# Antibody substitutions against a Rhizobium DUF7007 protein

The target is the DUF7007 domain-containing protein from Rhizobium: MAVIYADGIVFHMTSGHGGLHLSADRNTKVHPLLRKDTPWYEEDCEWTIVAVTFPDLFTAYERSMAEKTVRNIWPYAWEMIHGCVLAEGESWAKDRRAFD

The starting Fv, with heavy (HC) and light (LC) chains each numbered sequentially: VH: QVQLQQSGAELVKPGASVKLSCKASGYFFFFASIHWVKQRPGQGLEWIGEIWHRVGVANYNQIFEGKATLTVDKSSTTAYLQLSSLTSEDSAVYYCARLSKSNPEQNYWGQGTSVTVSS VL: DIVMTQSPSSLTVTAGEKVTMTCKSSQSLLDSDTNKNDLTWYQQIPGQPPKLLIYWASTRASGVPDRFTGSGSGTDFTLTISSVQAEDLAVYYCQNFHGNTTTFGVGTKLELK

Folding the sequences together gives this model.
Amino acid sequence: MAVIYADGIVFHMTSGHGGLHLSADRNTKVHPLLRKDTPWYEEDCEWTIVAVTFPDLFTAYERSMAEKTVRNIWPYAWEMIHGCVLAEGESWAKDRRAFD
Amino acid sequence: QVQLQQSGAELVKPGASVKLSCKASGYFFFFASIHWVKQRPGQGLEWIGEIWHRVGVANYNQIFEGKATLTVDKSSTTAYLQLSSLTSEDSAVYYCARLSKSNPEQNYWGQGTSVTVSS
Amino acid sequence: DIVMTQSPSSLTVTAGEKVTMTCKSSQSLLDSDTNKNDLTWYQQIPGQPPKLLIYWASTRASGVPDRFTGSGSGTDFTLTISSVQAEDLAVYYCQNFHGNTTTFGVGTKLELK
Repeated sequence: MAVIYADGIVFHMTSGHGGLHLSADRNTKVHPLLRKDTPWYEEDCEWTIVAVTFPDLFTAYERSMAEKTVRNIWPYAWEMIHGCVLAEGESWAKDRRAFD
Repeated sequence: QVQLQQSGAELVKPGASVKLSCKASGYFFFFASIHWVKQRPGQGLEWIGEIWHRVGVANYNQIFEGKATLTVDKSSTTAYLQLSSLTSEDSAVYYCARLSKSNPEQNYWGQGTSVTVSS
Repeated sequence: DIVMTQSPSSLTVTAGEKVTMTCKSSQSLLDSDTNKNDLTWYQQIPGQPPKLLIYWASTRASGVPDRFTGSGSGTDFTLTISSVQAEDLAVYYCQNFHGNTTTFGVGTKLELK
């Protein structure tokens, strides 16, 4: 099953699984540090990459959750995109690497 | 952490309808589905269907078409199961669950809602 | 639609015994894109929701004791409990993801003598 989510963005569904497929034009607008090697963005966390790239396609609540998720999972990309340094407690992945 | 909180027990008359709710708290999977499962006393698990929250698309077990309707409140984290034209065969516990094919450790069940159809 | 057949319907055993139960699907559950079988095992204790035991046919979920082993591929799957404990008394369900549908087996009930 599939539905058009927006122009150039299609949501595909099978039992227990979904994903956003971005057209080539859409996918080239995803920041290189977040962009997948495929046009597929999985339903669990990777949709947040789509949400931070195209915030107008999402609600304010969804955008807030997506920003938190990207900071927590992809802190290096977040820092490079926003020109900042995340502090202790601001990113799960960054905090975990600090103990390695 | 993800928790699925279901609405309270229902005592209903034959022929009526009932609407059960399932509210997610903690991390919310906006593009994920919520599954609904029926279990009659002493019986096995029957899959009713699943609904993808953000797009509002449902997919049903054929035997529940016409009996069950899955909906969501897109402005919240709540999913609904409506059962119509109730009979004694509809007396069961109804679970909502987050089940994932690609990330199977995402396996969360509500506590269940008991529906009793009594004349 | 896919048919799931579990056997036996019930088992009565002595604590410490090895238990084997099977789940058979009418169609292969092997996903050729992932090379994983979309077959899940659950444990359900009376009065509780189902609990995840095994996913992708053979991967134990976090916190599941080593005595639980899932095996098989394609259409034939087995759940083995190497030494049954009192807390293992439950109904065990297999479940699939296939196409647009999800199906549960009818369950295998495990009881102590």

Every structure and effect here comes from comparing computed models, and none is measured.

## The first and third heavy-chain loops

Problem: Are HC F30A and HC F31R together expected to increase affinity for the target?

Solution: No; a large decrease is expected. In the starting design, HC F30 rests on target W47, Y61, E62 and M65, while HC F31 occupies a pocket of target Y5, F11, L20, E43, W47 and F58. The new design cannot be placed reliably. Arginine's charge probably suits this mostly hydrophobic pocket poorly, though the alanine may share the blame. The start remains the incumbent, the best design so far.

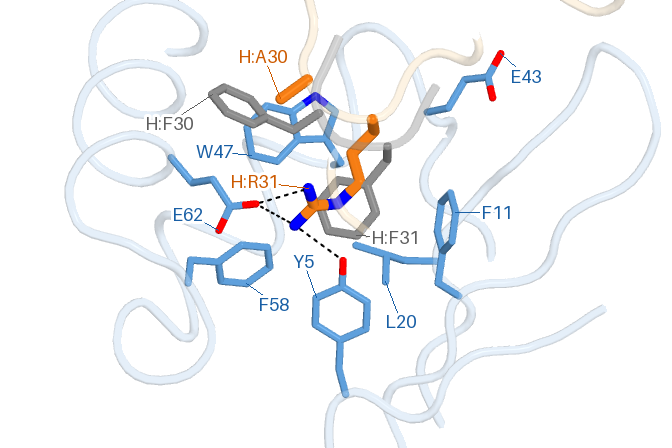
HC F30A and F31R are shown with old side chains in gray, new ones in orange, and target residues including F11, W47 and E62 in blue. Here and below, any dashes link polar atoms that lie close in one sampled model; the text goes by what most predictions agree on, which may be fewer bonds.

Problem: What would you expect HC L99Y to do to the strength of binding, if anything?

Solution: Probably weaken it greatly, so the incumbent stays. The leucine, in CDR-H3, only grazes target G16, yet tyrosine leaves no dependable model of the complex. With so little contact to lose, the rigid ring may instead be disturbing the loop.

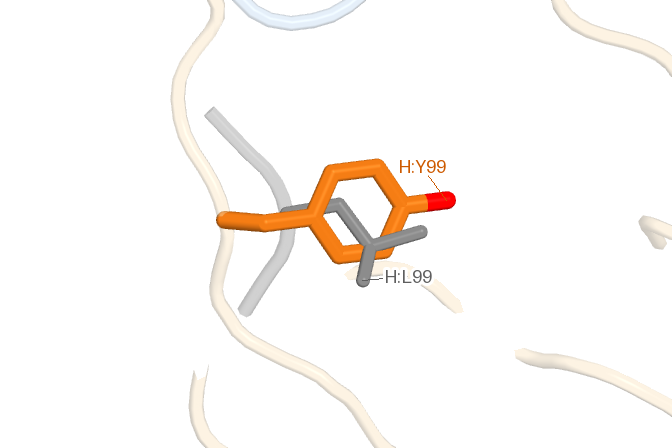
HC L99Y is shown with no target residue near enough to draw.

Problem: Is predicted binding lost with HC A32T and HC S100N?

Solution: Yes, it declines in the model, and both are dropped. Two glancing contacts become closer: HC T32 presses against target E43, and HC N100 hydrogen-bonds to it. HC S102 also trades packing on target H17 for a hydrogen bond. These contacts do not explain the decline, although new polar bonds need not repay the cost of displacing water.

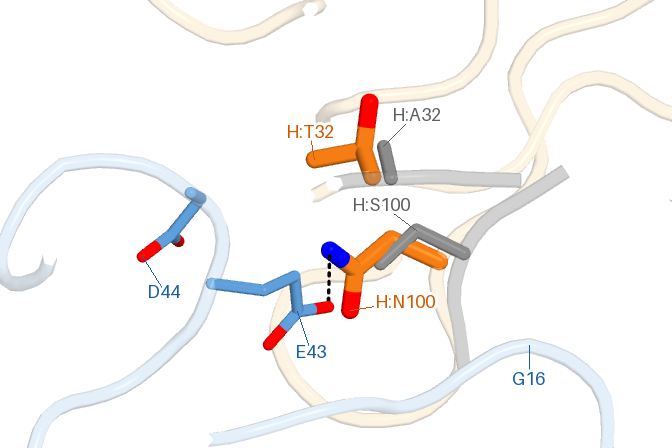
HC A32T and S100N appear with target G16, E43 and D44.

Problem: If we swap in HC F29P, is the binder predicted to hold on any differently?

Solution: Yes, it is predicted to hold on better, and this design becomes the incumbent. Proline lies against target D44 as phenylalanine did, while HC Y27 gains a hydrogen bond to target W47. Proline restricts the backbone, so it may steady CDR-H1 in a useful shape.

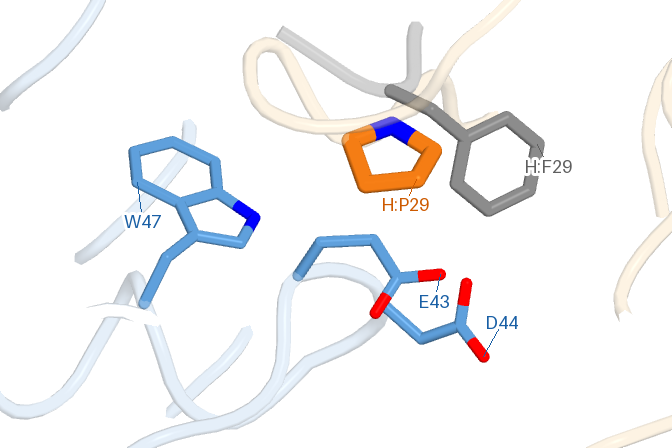
HC F29P appears with target E43, D44 and W47.

Problem: Do HC L99R and HC S102Y leave predicted binding unchanged?

Solution: Yes, it is computed to be about the same, so neither is kept. HC R99 finds no lasting target contact, and position HC 102 shifts from target H17 to E43. HC F30 gains target Y5, F11 and L20 but leaves Y61, while HC Y27 loses its hydrogen bonds to target D44 and W47. Gains and losses may cancel.

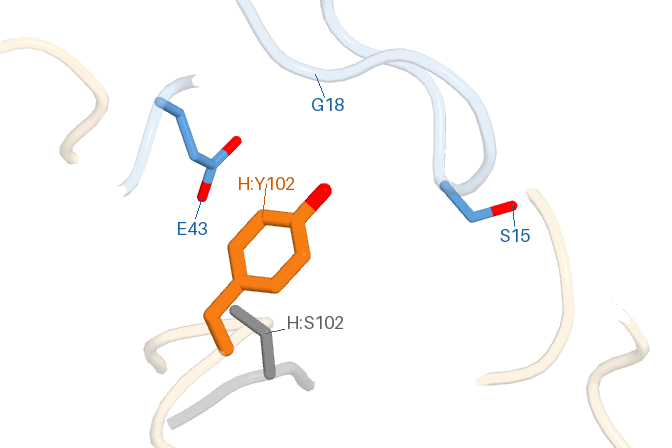
HC S102Y appears with target S15, G18 and E43, the old binder overlaid on the new pose.

## The second heavy-chain loop and its neighbors

Problem: What are HC R54L and HC S102Y likely to do to binding?

Solution: Likely enhance it, by the prediction, and both enter the incumbent. HC R54, in CDR-H2, hydrogen-bonds to target Y5 and forms a salt bridge with target E62. Leucine instead settles against target F11, L20 and W47, a surface suited to its nonpolar side chain. HC Y102 keeps serine's contact with target H17.

CDR-H1 adjusts too. HC A32 and the HC S33 backbone engage target E43, HC F31 leaves target Y5 and gains E62, and HC Y27 loses its hydrogen bonds to target D44 and W47. Burying the leucine plausibly helps, but this design does not separate the two substitutions.

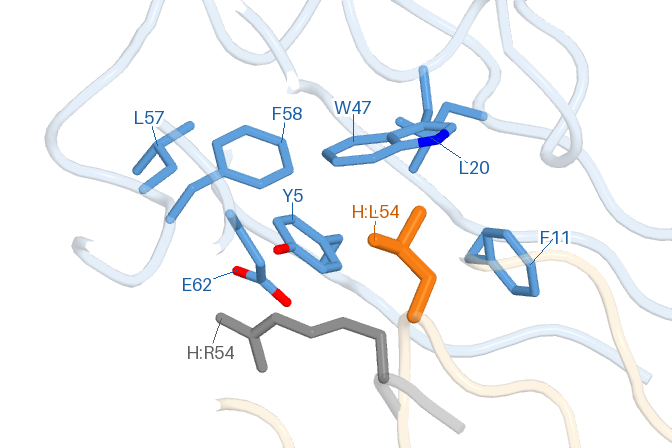
HC R54L appears with target residues including Y5, F11, L20, W47 and E62.

Problem: Is HC F28Y expected to increase affinity for the target?

Solution: No; no real change is expected, and the incumbent stands. Phenylalanine brushes target I73, and tyrosine brushes target D44. This CDR-H1 position seems too peripheral for an added hydroxyl to matter.

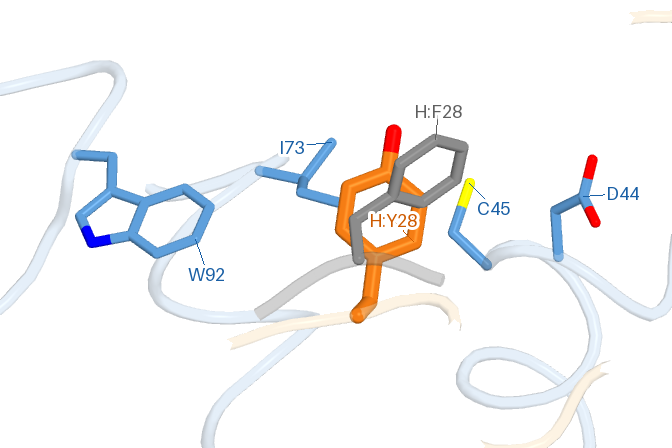
HC F28Y appears with target D44, C45, I73 and W92.

Problem: What would you expect HC L54P with LC N100D to do to the strength of binding?

Solution: A severe weakening is expected, so both are discarded. In the incumbent, HC L54 meets target F11, L20 and W47, and LC N100 touches target M1. The new design has no trustworthy placement. Proline may distort CDR-H2 and underfill the pocket, but the added light-chain charge could also contribute.

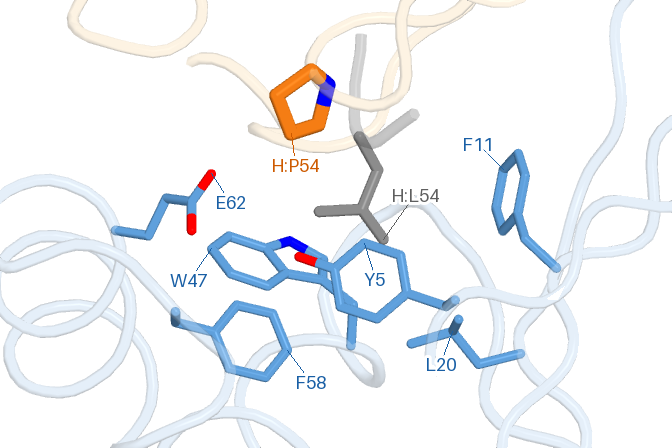
HC L54P appears with target residues including F11, L20 and W47.

Problem: Is predicted binding lost with HC V57T?

Solution: No, it is preserved in the model, but without a gain the incumbent keeps valine. Both side chains lie against target M13, probably because their branched shapes are alike. New contacts elsewhere, HC T77 against target Y61 and a salt bridge from HC R98 to target D44, bring no clear advantage.

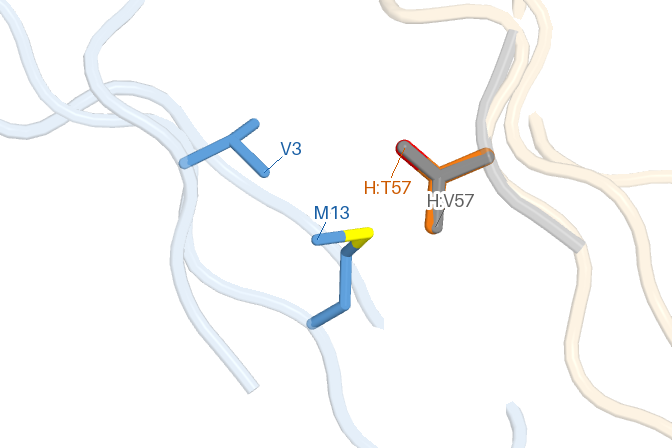
HC V57T appears with target V3 and M13.

Problem: If we swap in HC A32R and HC V55G, is the binder predicted to hold on any differently?

Solution: Yes, its predicted hold weakens, and neither is kept. HC R32 bridges to target D44, where alanine rested on E43. Target E43 also loses its bonds to the HC S33 backbone and HC R98. HC G55 offers a backbone hydrogen bond to target Y5 in place of valine's packing on Y5 and F11. Either the disruption around target E43 or the missing nonpolar surface could be responsible.

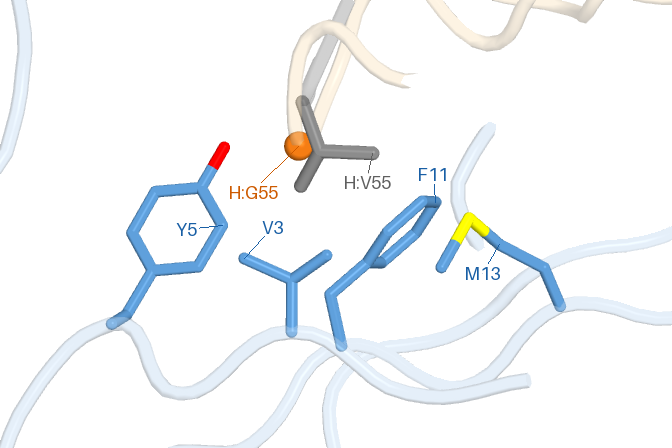
HC V55G appears with target V3, Y5, F11 and M13.

Problem: Does HC L54M leave predicted binding unchanged?

Solution: No, predicted binding falls sharply, so leucine stays. Methionine lies against target Y5, F58 and E62 rather than F11, L20 and W47. HC F31 moves onto target Y5 and F11, while HC A32 and the HC S33 backbone lose their contacts with target E43. Hydrophobicity alone appears insufficient, and leucine's compact, branched shape may be what fits.

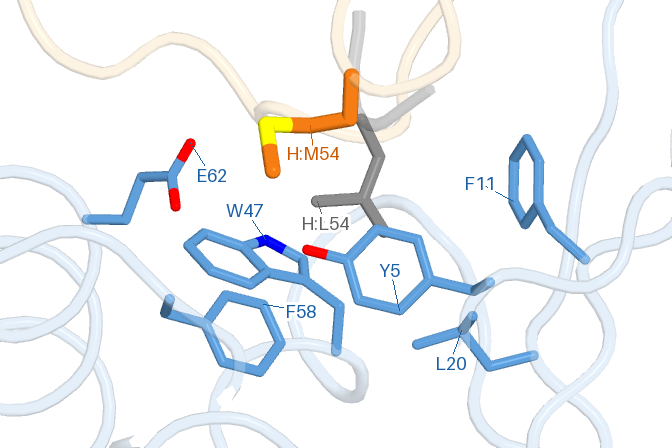
HC L54M appears with target residues including Y5, F11, F58 and E62.

Problem: What's HC L54K likely to do to binding?

Solution: Likely diminish it, by the prediction, and the incumbent stands. Lysine leaves leucine's hydrophobic site to touch target Y5 and form a salt bridge with target E62, much like the original arginine. HC A32 and the HC S33 backbone again release target E43, though HC Y27 regains its hydrogen bonds. The salt bridge may help explain why lysine costs less than methionine.

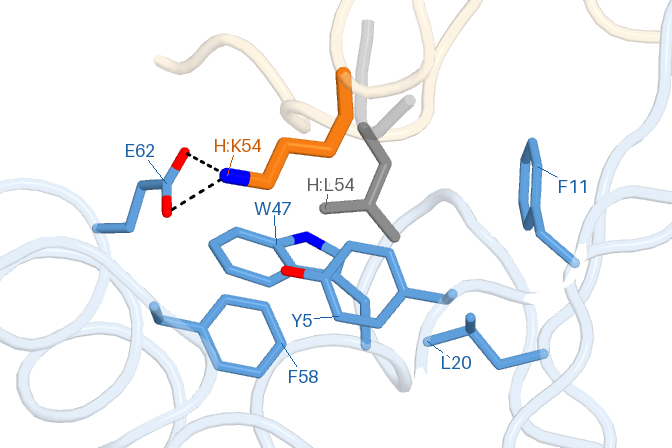
HC L54K appears with target residues including Y5, L20, W47 and E62.

Problem: Are HC S33Y and HC V55L together expected to increase affinity for the target?

Solution: No; a large decrease is expected, and both are dropped. HC S33 hydrogen-bonds to target E43 through both backbone and side chain, and HC V55 rests on target Y5 and F11. With both enlarged, no convincing complex emerges. Crowding is plausible, but it cannot be assigned to either position.

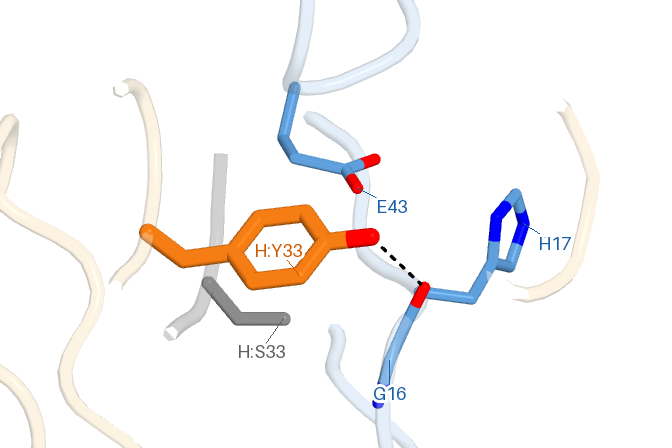
HC S33Y appears with target G16, H17 and E43.

## The first heavy-chain loop and the light chain

Problem: What would you expect HC F30V and HC F31T to do to the strength of binding?

Solution: They are expected to strengthen it, and both join the incumbent. Beforehand, HC F30 touches target M65 and HC F31 lies on target W47, Y61 and E62. Now HC V30 meets target W47 and E62, while HC T31 tucks against target F11, L20, E43 and W47 and hydrogen-bonds to the E43 backbone. HC Y27 recovers its bonds to target D44 and W47, though the HC S33 backbone bond is lost. The smaller pair may let the loop sit closer beside HC L54, but neither substitution is tested alone.

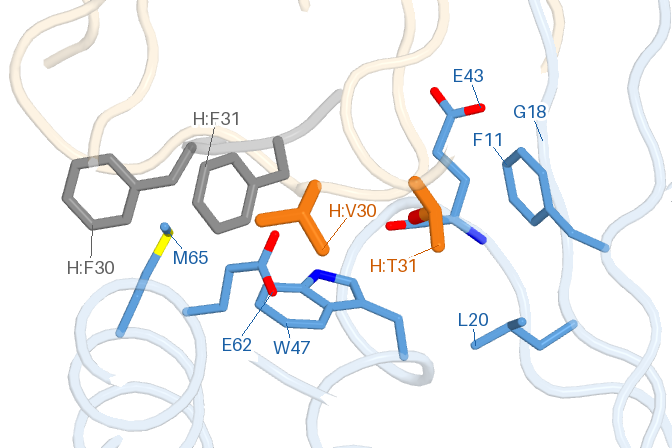
HC F30V and F31T appear with target residues including F11, E43, W47 and E62, the old binder overlaid on the new pose.

Problem: Is predicted binding lost with LC T101S?

Solution: No, it is computed to stay about the same, and the incumbent keeps threonine. Either residue, in CDR-L3, hydrogen-bonds to target S15 through its own backbone, which probably makes threonine's methyl group dispensable.

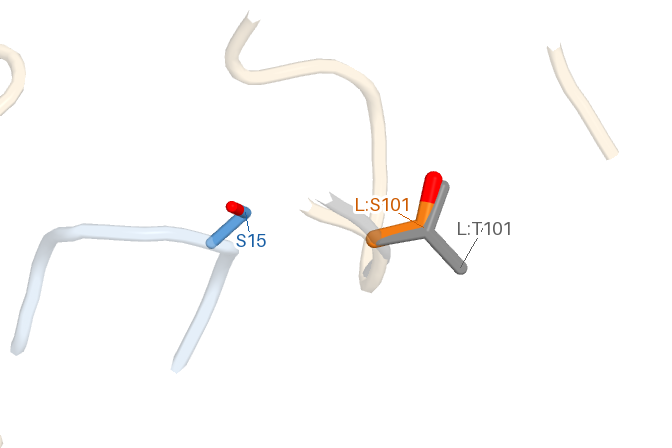
LC T101S appears with target S15.

## The whole interface

The best design carries HC F29P, F30V, F31T, R54L and S102Y, and is predicted to bind far better than the start: VH: QVQLQQSGAELVKPGASVKLSCKASGYFPVTASIHWVKQRPGQGLEWIGEIWHLVGVANYNQIFEGKATLTVDKSSTTAYLQLSSLTSEDSAVYYCARLSKYNPEQNYWGQGTSVTVSS VL: DIVMTQSPSSLTVTAGEKVTMTCKSSQSLLDSDTNKNDLTWYQQIPGQPPKLLIYWASTRASGVPDRFTGSGSGTDFTLTISSVQAEDLAVYYCQNFHGNTTTFGVGTKLELK

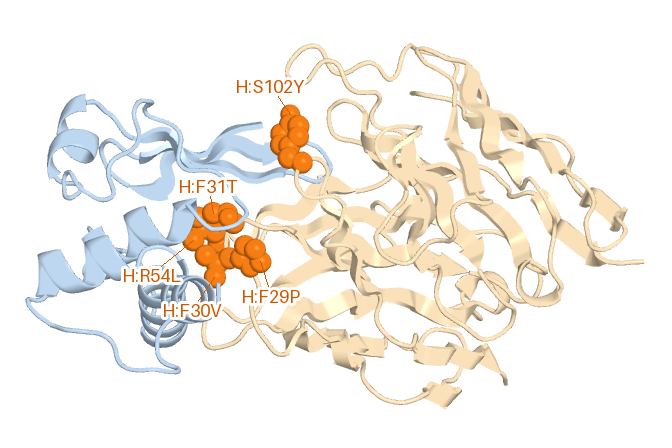
The final complex shows the target in pale blue, the binder in pale orange, and side chains that differ from the start as orange spheres.

The predictions favor compact side chains in the target's hydrophobic pocket around F11, L20 and W47. Leucine is the best residue tried at HC 54, flanked by nonpolar HC W52 and V55 on the target's strands. In CDR-H1 they favor proline at HC 29 and, alongside that leucine, the small branched pair HC V30 and T31, with HC Y27 hydrogen-bonding to target D44 and W47.

At the polar edge, they favor keeping HC A32 and S33 small and HC R98 paired with target E43. HC E50 and K101, with LC F97, G99, T101 and T102, hold the target's S15–G16 loop, and HC Y102 rests on target H17. Conservative substitutions at HC 28, HC 57 and LC 101 make little predicted difference.

The models argue against methionine or lysine at HC 54 and tyrosine at HC 99. Less certainly, because these come only in pairs, they disfavor arginine at HC 31 or 32, tyrosine at HC 33, proline at HC 54, glycine or leucine at HC 55, and larger polar residues at HC 32 and 100 beside target E43.